The target is a DUF4878 domain-containing protein from Bacillales.

Target sequence: MKKLFISFIGLIALLTGCNQGASSEDIANLAYEWEKANFDRDYEQQQKYIYEEGSYEAYKGDEKIDSGLKYGDIRYEIYFDERIERYYIFTDFKNPNGENSVEDNIVLRKKDEEWKVDTSESLDIVRKDISEKFAREACINCK

Starting antibody Fv: VH: EVQLLESGGDLIQPGGSLRLSCAASGVTINKLQMSWVRQAPGKGLEWVSIILNGIDSIYADSVKGRFTISRDNSKNTLYLQMHSLRAEDTAVYYCARHSKKATMDVWGKGTTVTVSS VL: DIVMTQSPSFLSASVGDRVTITCRASQGIEKVLAWYQQKPGKAPKLLIQATSSLQSGVPSRFSGSGSGTEFTLTISSLQPEDFATYYCQQHFKSRLTFGQGTKVEIK

The predicted pose of the binder on its target:
Amino acid sequence: MKKLFISFIGLIALLTGCNQGASSEDIANLAYEWEKANFDRDYEQQQKYIYEEGSYEAYKGDEKIDSGLKYGDIRYEIYFDERIERYYIFTDFKNPNGENSVEDNIVLRKKDEEWKVDTSESLDIVRKDISEKFAREACINCK
Amino acid sequence: EVQLLESGGDLIQPGGSLRLSCAASGVTINKLQMSWVRQAPGKGLEWVSIILNGIDSIYADSVKGRFTISRDNSKNTLYLQMHSLRAEDTAVYYCARHSKKATMDVWGKGTTVTVSS
Amino acid sequence: DIVMTQSPSFLSASVGDRVTITCRASQGIEKVLAWYQQKPGKAPKLLIQATSSLQSGVPSRFSGSGSGTEFTLTISSLQPEDFATYYCQQHFKSRLTFGQGTKVEIK
Repeated sequence: MKKLFISFIGLIALLTGCNQGASSEDIANLAYEWEKANFDRDYEQQQKYIYEEGSYEAYKGDEKIDSGLKYGDIRYEIYFDERIERYYIFTDFKNPNGENSVEDNIVLRKKDEEWKVDTSESLDIVRKDISEKFAREACINCK
Repeated sequence: EVQLLESGGDLIQPGGSLRLSCAASGVTINKLQMSWVRQAPGKGLEWVSIILNGIDSIYADSVKGRFTISRDNSKNTLYLQMHSLRAEDTAVYYCARHSKKATMDVWGKGTTVTVSS
Repeated sequence: DIVMTQSPSFLSASVGDRVTITCRASQGIEKVLAWYQQKPGKAPKLLIQATSSLQSGVPSRFSGSGSGTEFTLTISSLQPEDFATYYCQQHFKSRLTFGQGTKVEIK
């Protein structure tokens, strides 16, 4: 499953002179881990992903749950803003803890060579605006 | 400036239904934590429900199964759908926005629900 | 759920008095406690978050202290506008709970 695309990705990276490690699948995995931490009510895990300390407060005393959210349950639309080095991810999935659909926005920003969730910028982006301004870098689990 | 305005409170008979609205201005609510808090006449504050970052809903046991918190992002409005109303549900209902520290730093003025025969 | 118990429920005091209100949690909540002020016919107003951090515009005569299960709101010199009901609230868990309230009345 994951092994089947290594040769194509490697060839493209060599031809373009890219880059090390920020594949679309890596970015989607990071978005998944962030969403999983949220739906599991896992304060400690959430804090590992935030760009700015104190920018996202989950209830520290909540008991963690196992939401059952899986990587394959989520549709990921990924955009990259090369000028300011931002990933914009739009996720669509069924709420694992309820009956509603979820549409979420995630901005990743680089800190100390790691991609982190900028929770403030995540509030500000709108899918229509991003999709009209940038070419979609990837769509994972999109059909 | 962030403002919250509740509406939809009314006089209603036991067993009836109401939908409360909380219109927000000065902020987009689609990912905010927001709560409903009620206060019966002469009583203290009682938390009713919270929507966590627009993702998950939690209810006080006294209303679970009868009340539903929701929002409409296109109208920037939070709702509390109430069914099977009881005399004990008589209260002023406030909506509130949570800060990043999880405290309720912006409150509406409240809307009054009276459940009486 | 975490039960919050305030003491006293009612307090009669004069302008200029030092007023102390106590809040006890049924389990440890670290410093994750807020205080609200409510005047008759008005919505509650957040005074203090994280036990001791005053909200912008709150007079310095208000202070908070405590940790774990025992917390205190202090008004160092009571003013006429401070006659109100005060509520503590834990925000350590998402199932939020308030104390029963302390009504501060003029003596």

All structures and binding effects described here are computed estimates that await experimental confirmation.

## Design 1

The first design combines heavy K100→L + light F92→Y. (Each chain is numbered sequentially, and residues not marked heavy or light are the target's.) Heavy K100 rests against S55, hydrogen-bonds to S120 and pairs its backbone with that of E57. Light F92 lies along K60 and G61, bonding to both backbones.

The predicted effect on binding is an improvement, and both substitutions are kept. The leucine retains the backbone bond and settles among Y56, T119, S120 and L123, while the tyrosine repeats the phenylalanine's contacts. This partly nonpolar patch plausibly suits leucine better than a charged lysine, though neither substitution is tested alone.

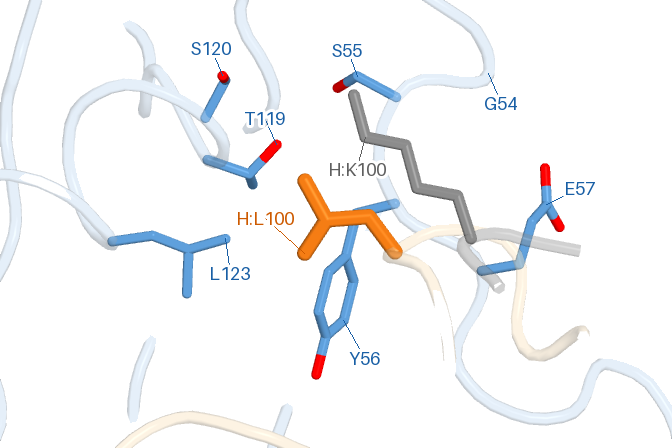
Heavy K100→L near Y56, T119, S120 and L123, with the old side chain gray, the new one orange and target residues blue. In every panel, a dashed line is a polar contact in that particular model; the text follows the consensus of the predictions, so the two can differ.

## Design 2

Heavy A102→W + light Y92→V changes an alanine touching Y59 and the tyrosine lying along K60 and G61.

The pair is flagged as probably far looser than the best design so far, and is dropped. The tryptophan spreads across Y56 through Y59, but heavy L100 loses its backbone bond to E57. The valine keeps its backbone bonds but no longer rests on G61. Crowding of the heavy loop, loss of the light-chain ring, or both may outweigh the added contacts.

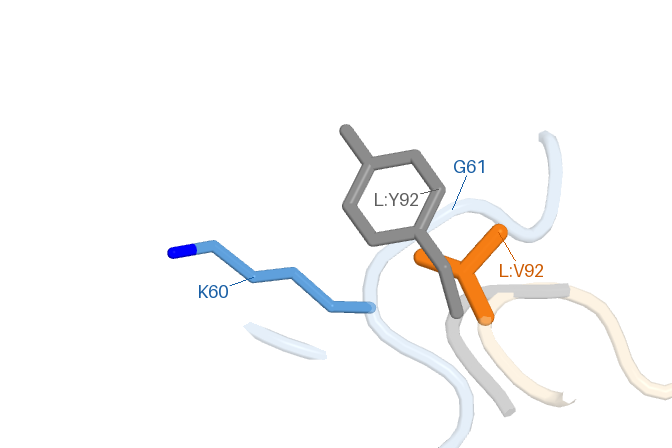
Light Y92→V beside target K60 and G61.

## Design 3

Next comes heavy K31→N + heavy I55→L + heavy L100→F. The lysine forms a salt bridge with D104, bonds to the N105 backbone and touches S122 and L123. The isoleucine meets N38 and F39, and heavy L100 occupies the patch around T119.

Introduced together, these substitutions are predicted to impair binding and are discarded. Asparagine only leans on D104, heavy L55 trades its contacts for a backbone bond to N95, and phenylalanine loses Y56, S120 and the E57 bond. Any of these losses could contribute.

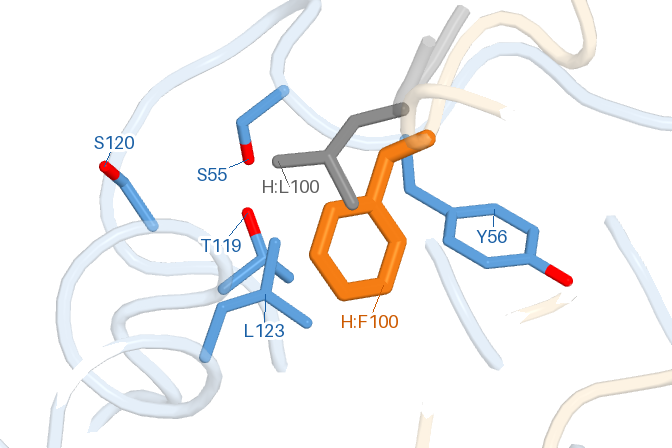
Heavy L100→F with target Y56, T119 and L123.

## Design 4

Heavy A102→G + light V32→Y replaces the alanine against Y59 and a valine with no lasting target contact.

The computed verdict is a probable improvement, and both are carried forward. Glycine only grazes A58 and Y59, while tyrosine reaches E57 and K60. Heavy N30 gains hydrogen bonds to E103 and N105, and heavy Q33 to Y56. The ring may fill a gap that valine cannot span, and glycine may let its loop settle.

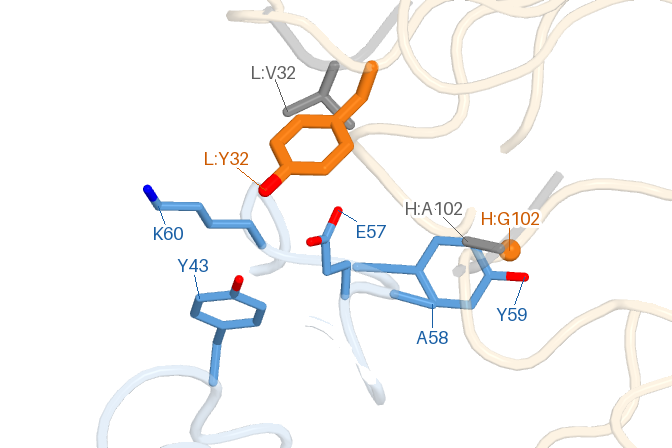
Heavy A102→G + light V32→Y around target E57, A58, Y59 and K60.

## Design 5

Heavy N30→L + light K93→G alters the asparagine bonded to N105 and the E103 backbone, and a lysine resting on G61.

This pair registers as probably looser than the best design so far, which stands. Leucine touches E103, but its side chain cannot form hydrogen bonds, and glycine merely brushes Y59 and D62. The lost polar bonds or a floppier light loop could be responsible.

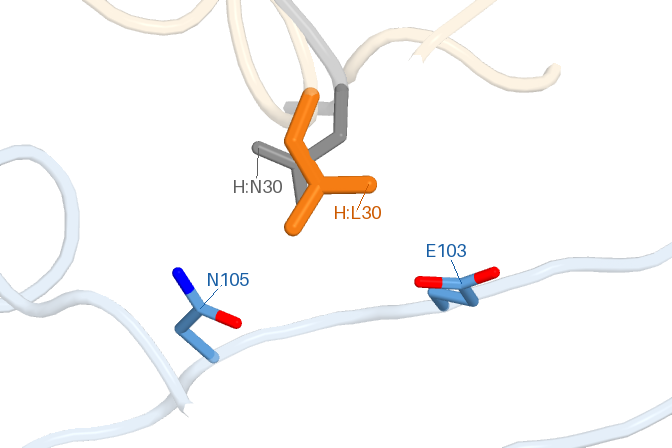
Heavy N30→L beside target E103 and N105.

## Design 6

The substitutions are heavy K101→Y + light Y32→H + light Y92→T. The lysine bonds to the backbone of target G54 and forms a salt bridge with E57. Light Y32 touches E57 and K60, and light Y92 covers K60 and G61.

In this binder, the combination is expected to impair binding severely, and it is set aside. Heavy Y101 touches E57 without pairing charges, histidine keeps only K60, and threonine hydrogen-bonds to the target backbone without the ring's close fit. Light K31 also loses a salt bridge to E57. The likely costs are less positive charge near E57 and less aromatic surface around K60.

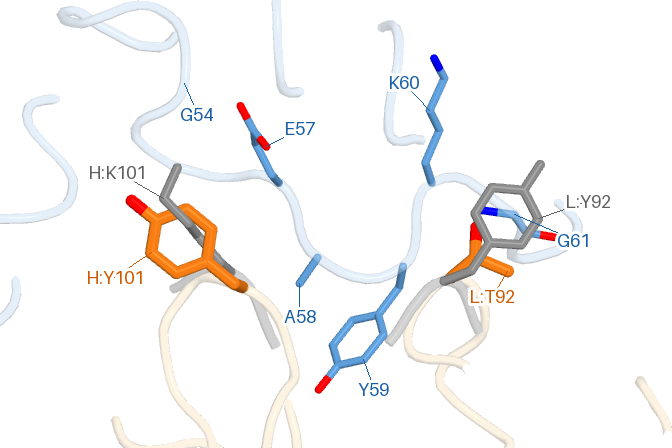
Light Y92→T + heavy K101→Y with target G54, E57, K60 and G61.

## Design 7

This design makes heavy G54→N + heavy I55→F + light Y32→F. Beforehand, the glycine's backbone bonds to N95, the isoleucine touches F39, and the tyrosine lies against E57 and K60.

The modelled effect on the target is improved binding, and all three are kept. Asparagine bonds to the F39 backbone and nestles against F39 and R41, while heavy F55 spans F39 and V102. Light F32 preserves the tyrosine's contacts, suggesting that the hydroxyl is dispensable. Fuller coverage around F39 may outweigh the hydrogen bonds that heavy Q33 loses to Y56 and Y59.

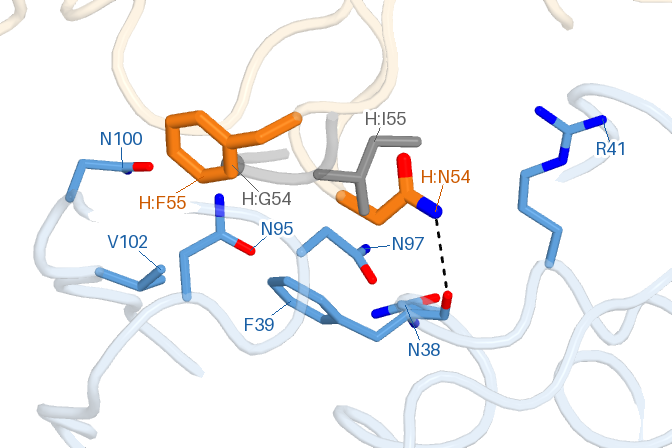
Heavy G54→N + heavy I55→F near target F39, R41, N95 and V102.

## Design 8

Heavy N54→P + light E30→D changes the asparagine at F39 and R41, and a glutamate that both lies against K60 and pairs with its charge.

The result is probably looser than the best design so far, and neither is retained. Proline touches N38, F39, V102 and D104 but cannot donate a hydrogen bond, and heavy F55 leaves F39. The shorter aspartate keeps only the salt bridge. Proline's rigid backbone may reshape the loop unfavorably.

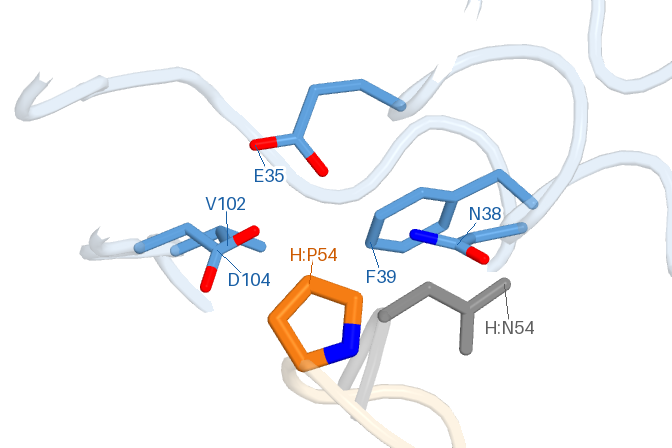
Heavy N54→P near target N38, F39, V102 and D104, with the old binder laid onto the new pose.

## Design 9

Heavy I58→L + light E30→N replaces an isoleucine that skims R41 and the glutamate paired with K60.

When introduced, the pair is predicted to impair binding greatly, so it is dropped. Leucine remains marginal at R41, while asparagine has no stable partner. Heavy I50 and heavy G102 lose their hold on Y59, and light F32 leaves E57. The missing negative charge beside K60 is the likelier cause, although it is not isolated.

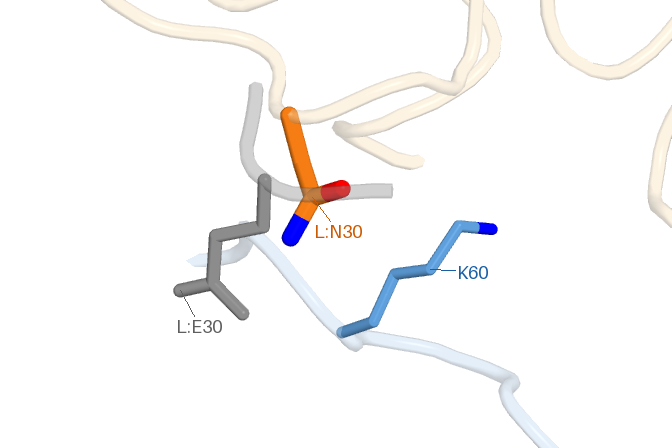
Light E30→N beside target K60.

## Design 10

Heavy N54→P + heavy K101→G changes residues bonded to the target backbone at F39 and G54, respectively.

The prediction is a large impairment, and the best design so far is unchanged. Proline touches N38 and F39, glycine scarcely reaches E57, and both hydrogen bonds vanish. Heavy F55 again leaves F39. Stiffening one loop while loosening another may unsettle both.

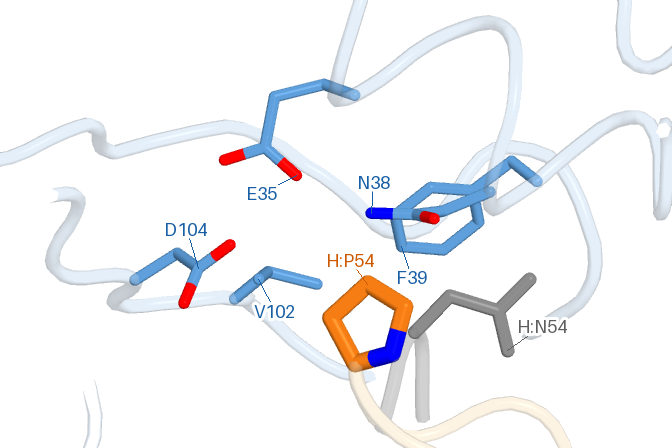
Heavy N54→P near target N38 and F39, with the old binder superposed on the new pose.

## Design 11

Here the set is heavy N54→S + heavy L100→M + light S94→L. The asparagine engages F39 and R41, and the leucine sits among Y56, T119 and L123. The serine touches Y59 and bonds to D62 through both backbone and side chain.

The set is flagged as probably looser than the best design so far and is not kept. Methionine reproduces the leucine's contacts. Heavy S54 gains a backbone bond to N97 but loses R41 and the F39 bond, and light L94 loses the side-chain bond to D62. These polar losses offer the readiest explanation.

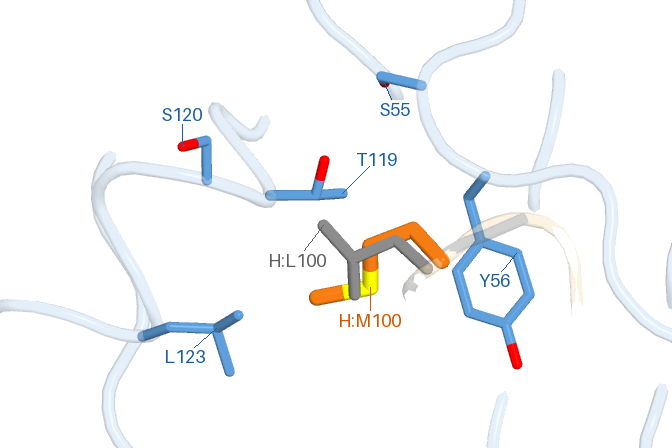
Heavy L100→M with target Y56, T119 and L123.

## Design 12

Heavy N53→D + heavy L100→Y alters two neighbors of Y56: the asparagine hydrogen-bonds to it, and the leucine rests against it, T119 and L123.

Placed in this binder, the pair is computed to impair binding and is discarded. Both new residues preserve those contacts, and tyrosine adds a backbone bond to A58, while heavy G102 loses its bond to Y59. The contacts do not clearly explain the decline.

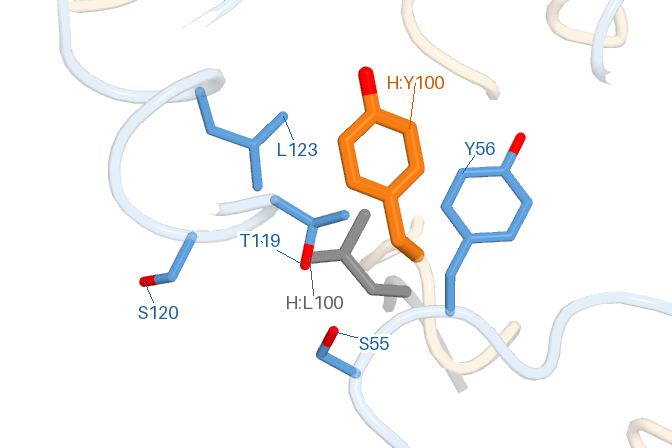
Heavy L100→Y with target Y56, T119 and L123.

## Design 13

Heavy N30→S + heavy N54→P replaces the asparagines bonded to the backbones of E103 and F39.

The expected effect on binding is a large impairment, and neither is kept. Serine makes no lasting contact, and proline touches only F39. Heavy N53, heavy F55 and heavy I50 lose Y56, F39 and Y59, respectively. Serine may be too short, and proline again appears to disturb its loop.

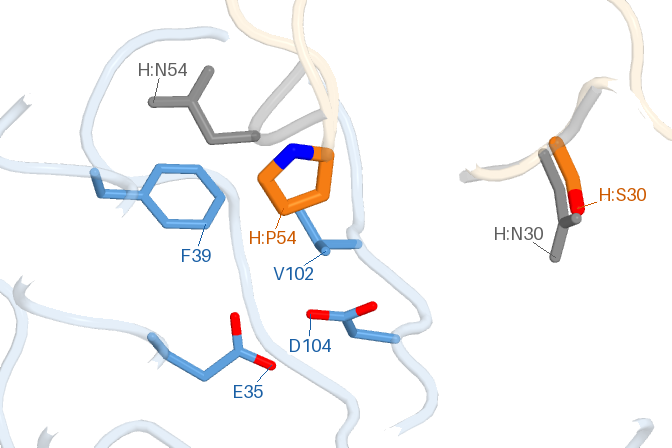
Heavy N30→S + heavy N54→P near target F39, V102 and D104, with the old binder laid onto the new pose.

## Design 14

Heavy Q33→F + heavy L100→I changes a glutamine in faint contact with Y56, A58 and Y59, and the leucine against Y56, T119 and L123.

This pair is probably far looser than the best design so far, and is dropped. Phenylalanine presses on Y56, A58 and Y59, but isoleucine leaves the leucine's patch and shifts its backbone bond from E57 to A58. Heavy G102 also loses its bond to Y59. The bulky ring or isoleucine's branching near the backbone may displace the loop.

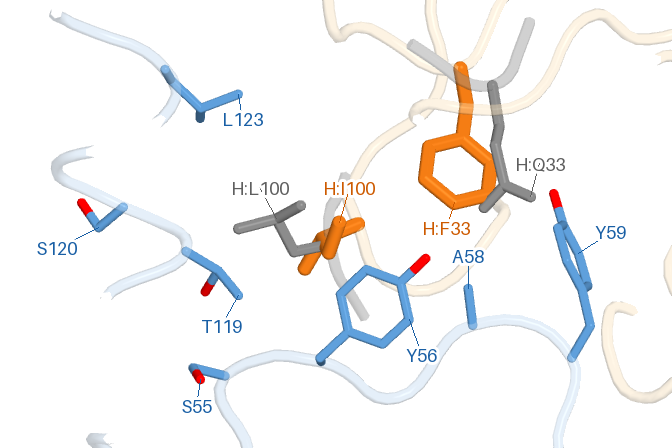
Heavy Q33→F + heavy L100→I with target Y56, A58, Y59, T119 and L123.

## What the predictions favor

The best overall is design 7, predicted to bind far better than the start. It carries heavy G54→N + I55→F + K100→L + A102→G and light V32→F + F92→Y.

Final sequence: VH: EVQLLESGGDLIQPGGSLRLSCAASGVTINKLQMSWVRQAPGKGLEWVSIILNNFDSIYADSVKGRFTISRDNSKNTLYLQMHSLRAEDTAVYYCARHSLKGTMDVWGKGTTVTVSS VL: DIVMTQSPSFLSASVGDRVTITCRASQGIEKFLAWYQQKPGKAPKLLIQATSSLQSGVPSRFSGSGSGTEFTLTISSLQPEDFATYYCQQHYKSRLTFGQGTKVEIK

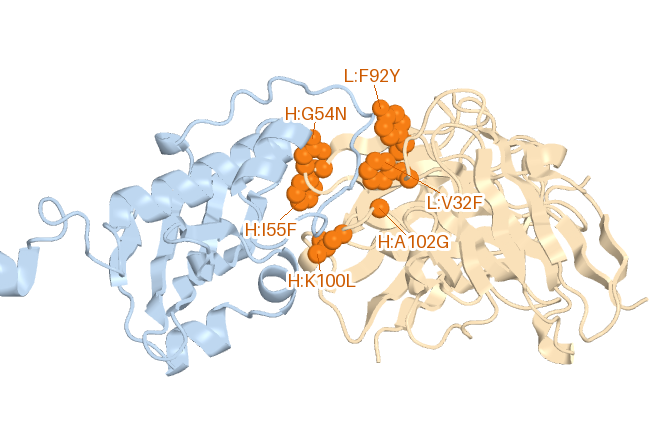
The final complex, with the target pale blue, the binder pale orange and side chains that differ from the start as orange spheres.

Because substitutions always come in groups, preferences at single positions are inferences. The predictions favor a close grip on the target loop from G54 to D62. Leucine at heavy 100 covers Y56, T119 and L123 while bonding to the E57 backbone, followed by lysine at heavy 101 and glycine at heavy 102. Heavy I50, heavy L52 and heavy H98, never varied, surround Y59. Target K60 is best served by aromatic rings at light 32 and light 92 and glutamate at light 30, and D62 by serine at light 94.

Beyond that loop, the models favor asparagines at heavy 30 and heavy 54 to bond with the target backbone, phenylalanine at heavy 55 over F39 and V102, and lysine at heavy 31 opposite D104. They disfavor designs with proline at heavy 54, large rings at heavy 33 or heavy 102, small branched residues at light 92, or neutral replacements for the charged partners of K60 and D104.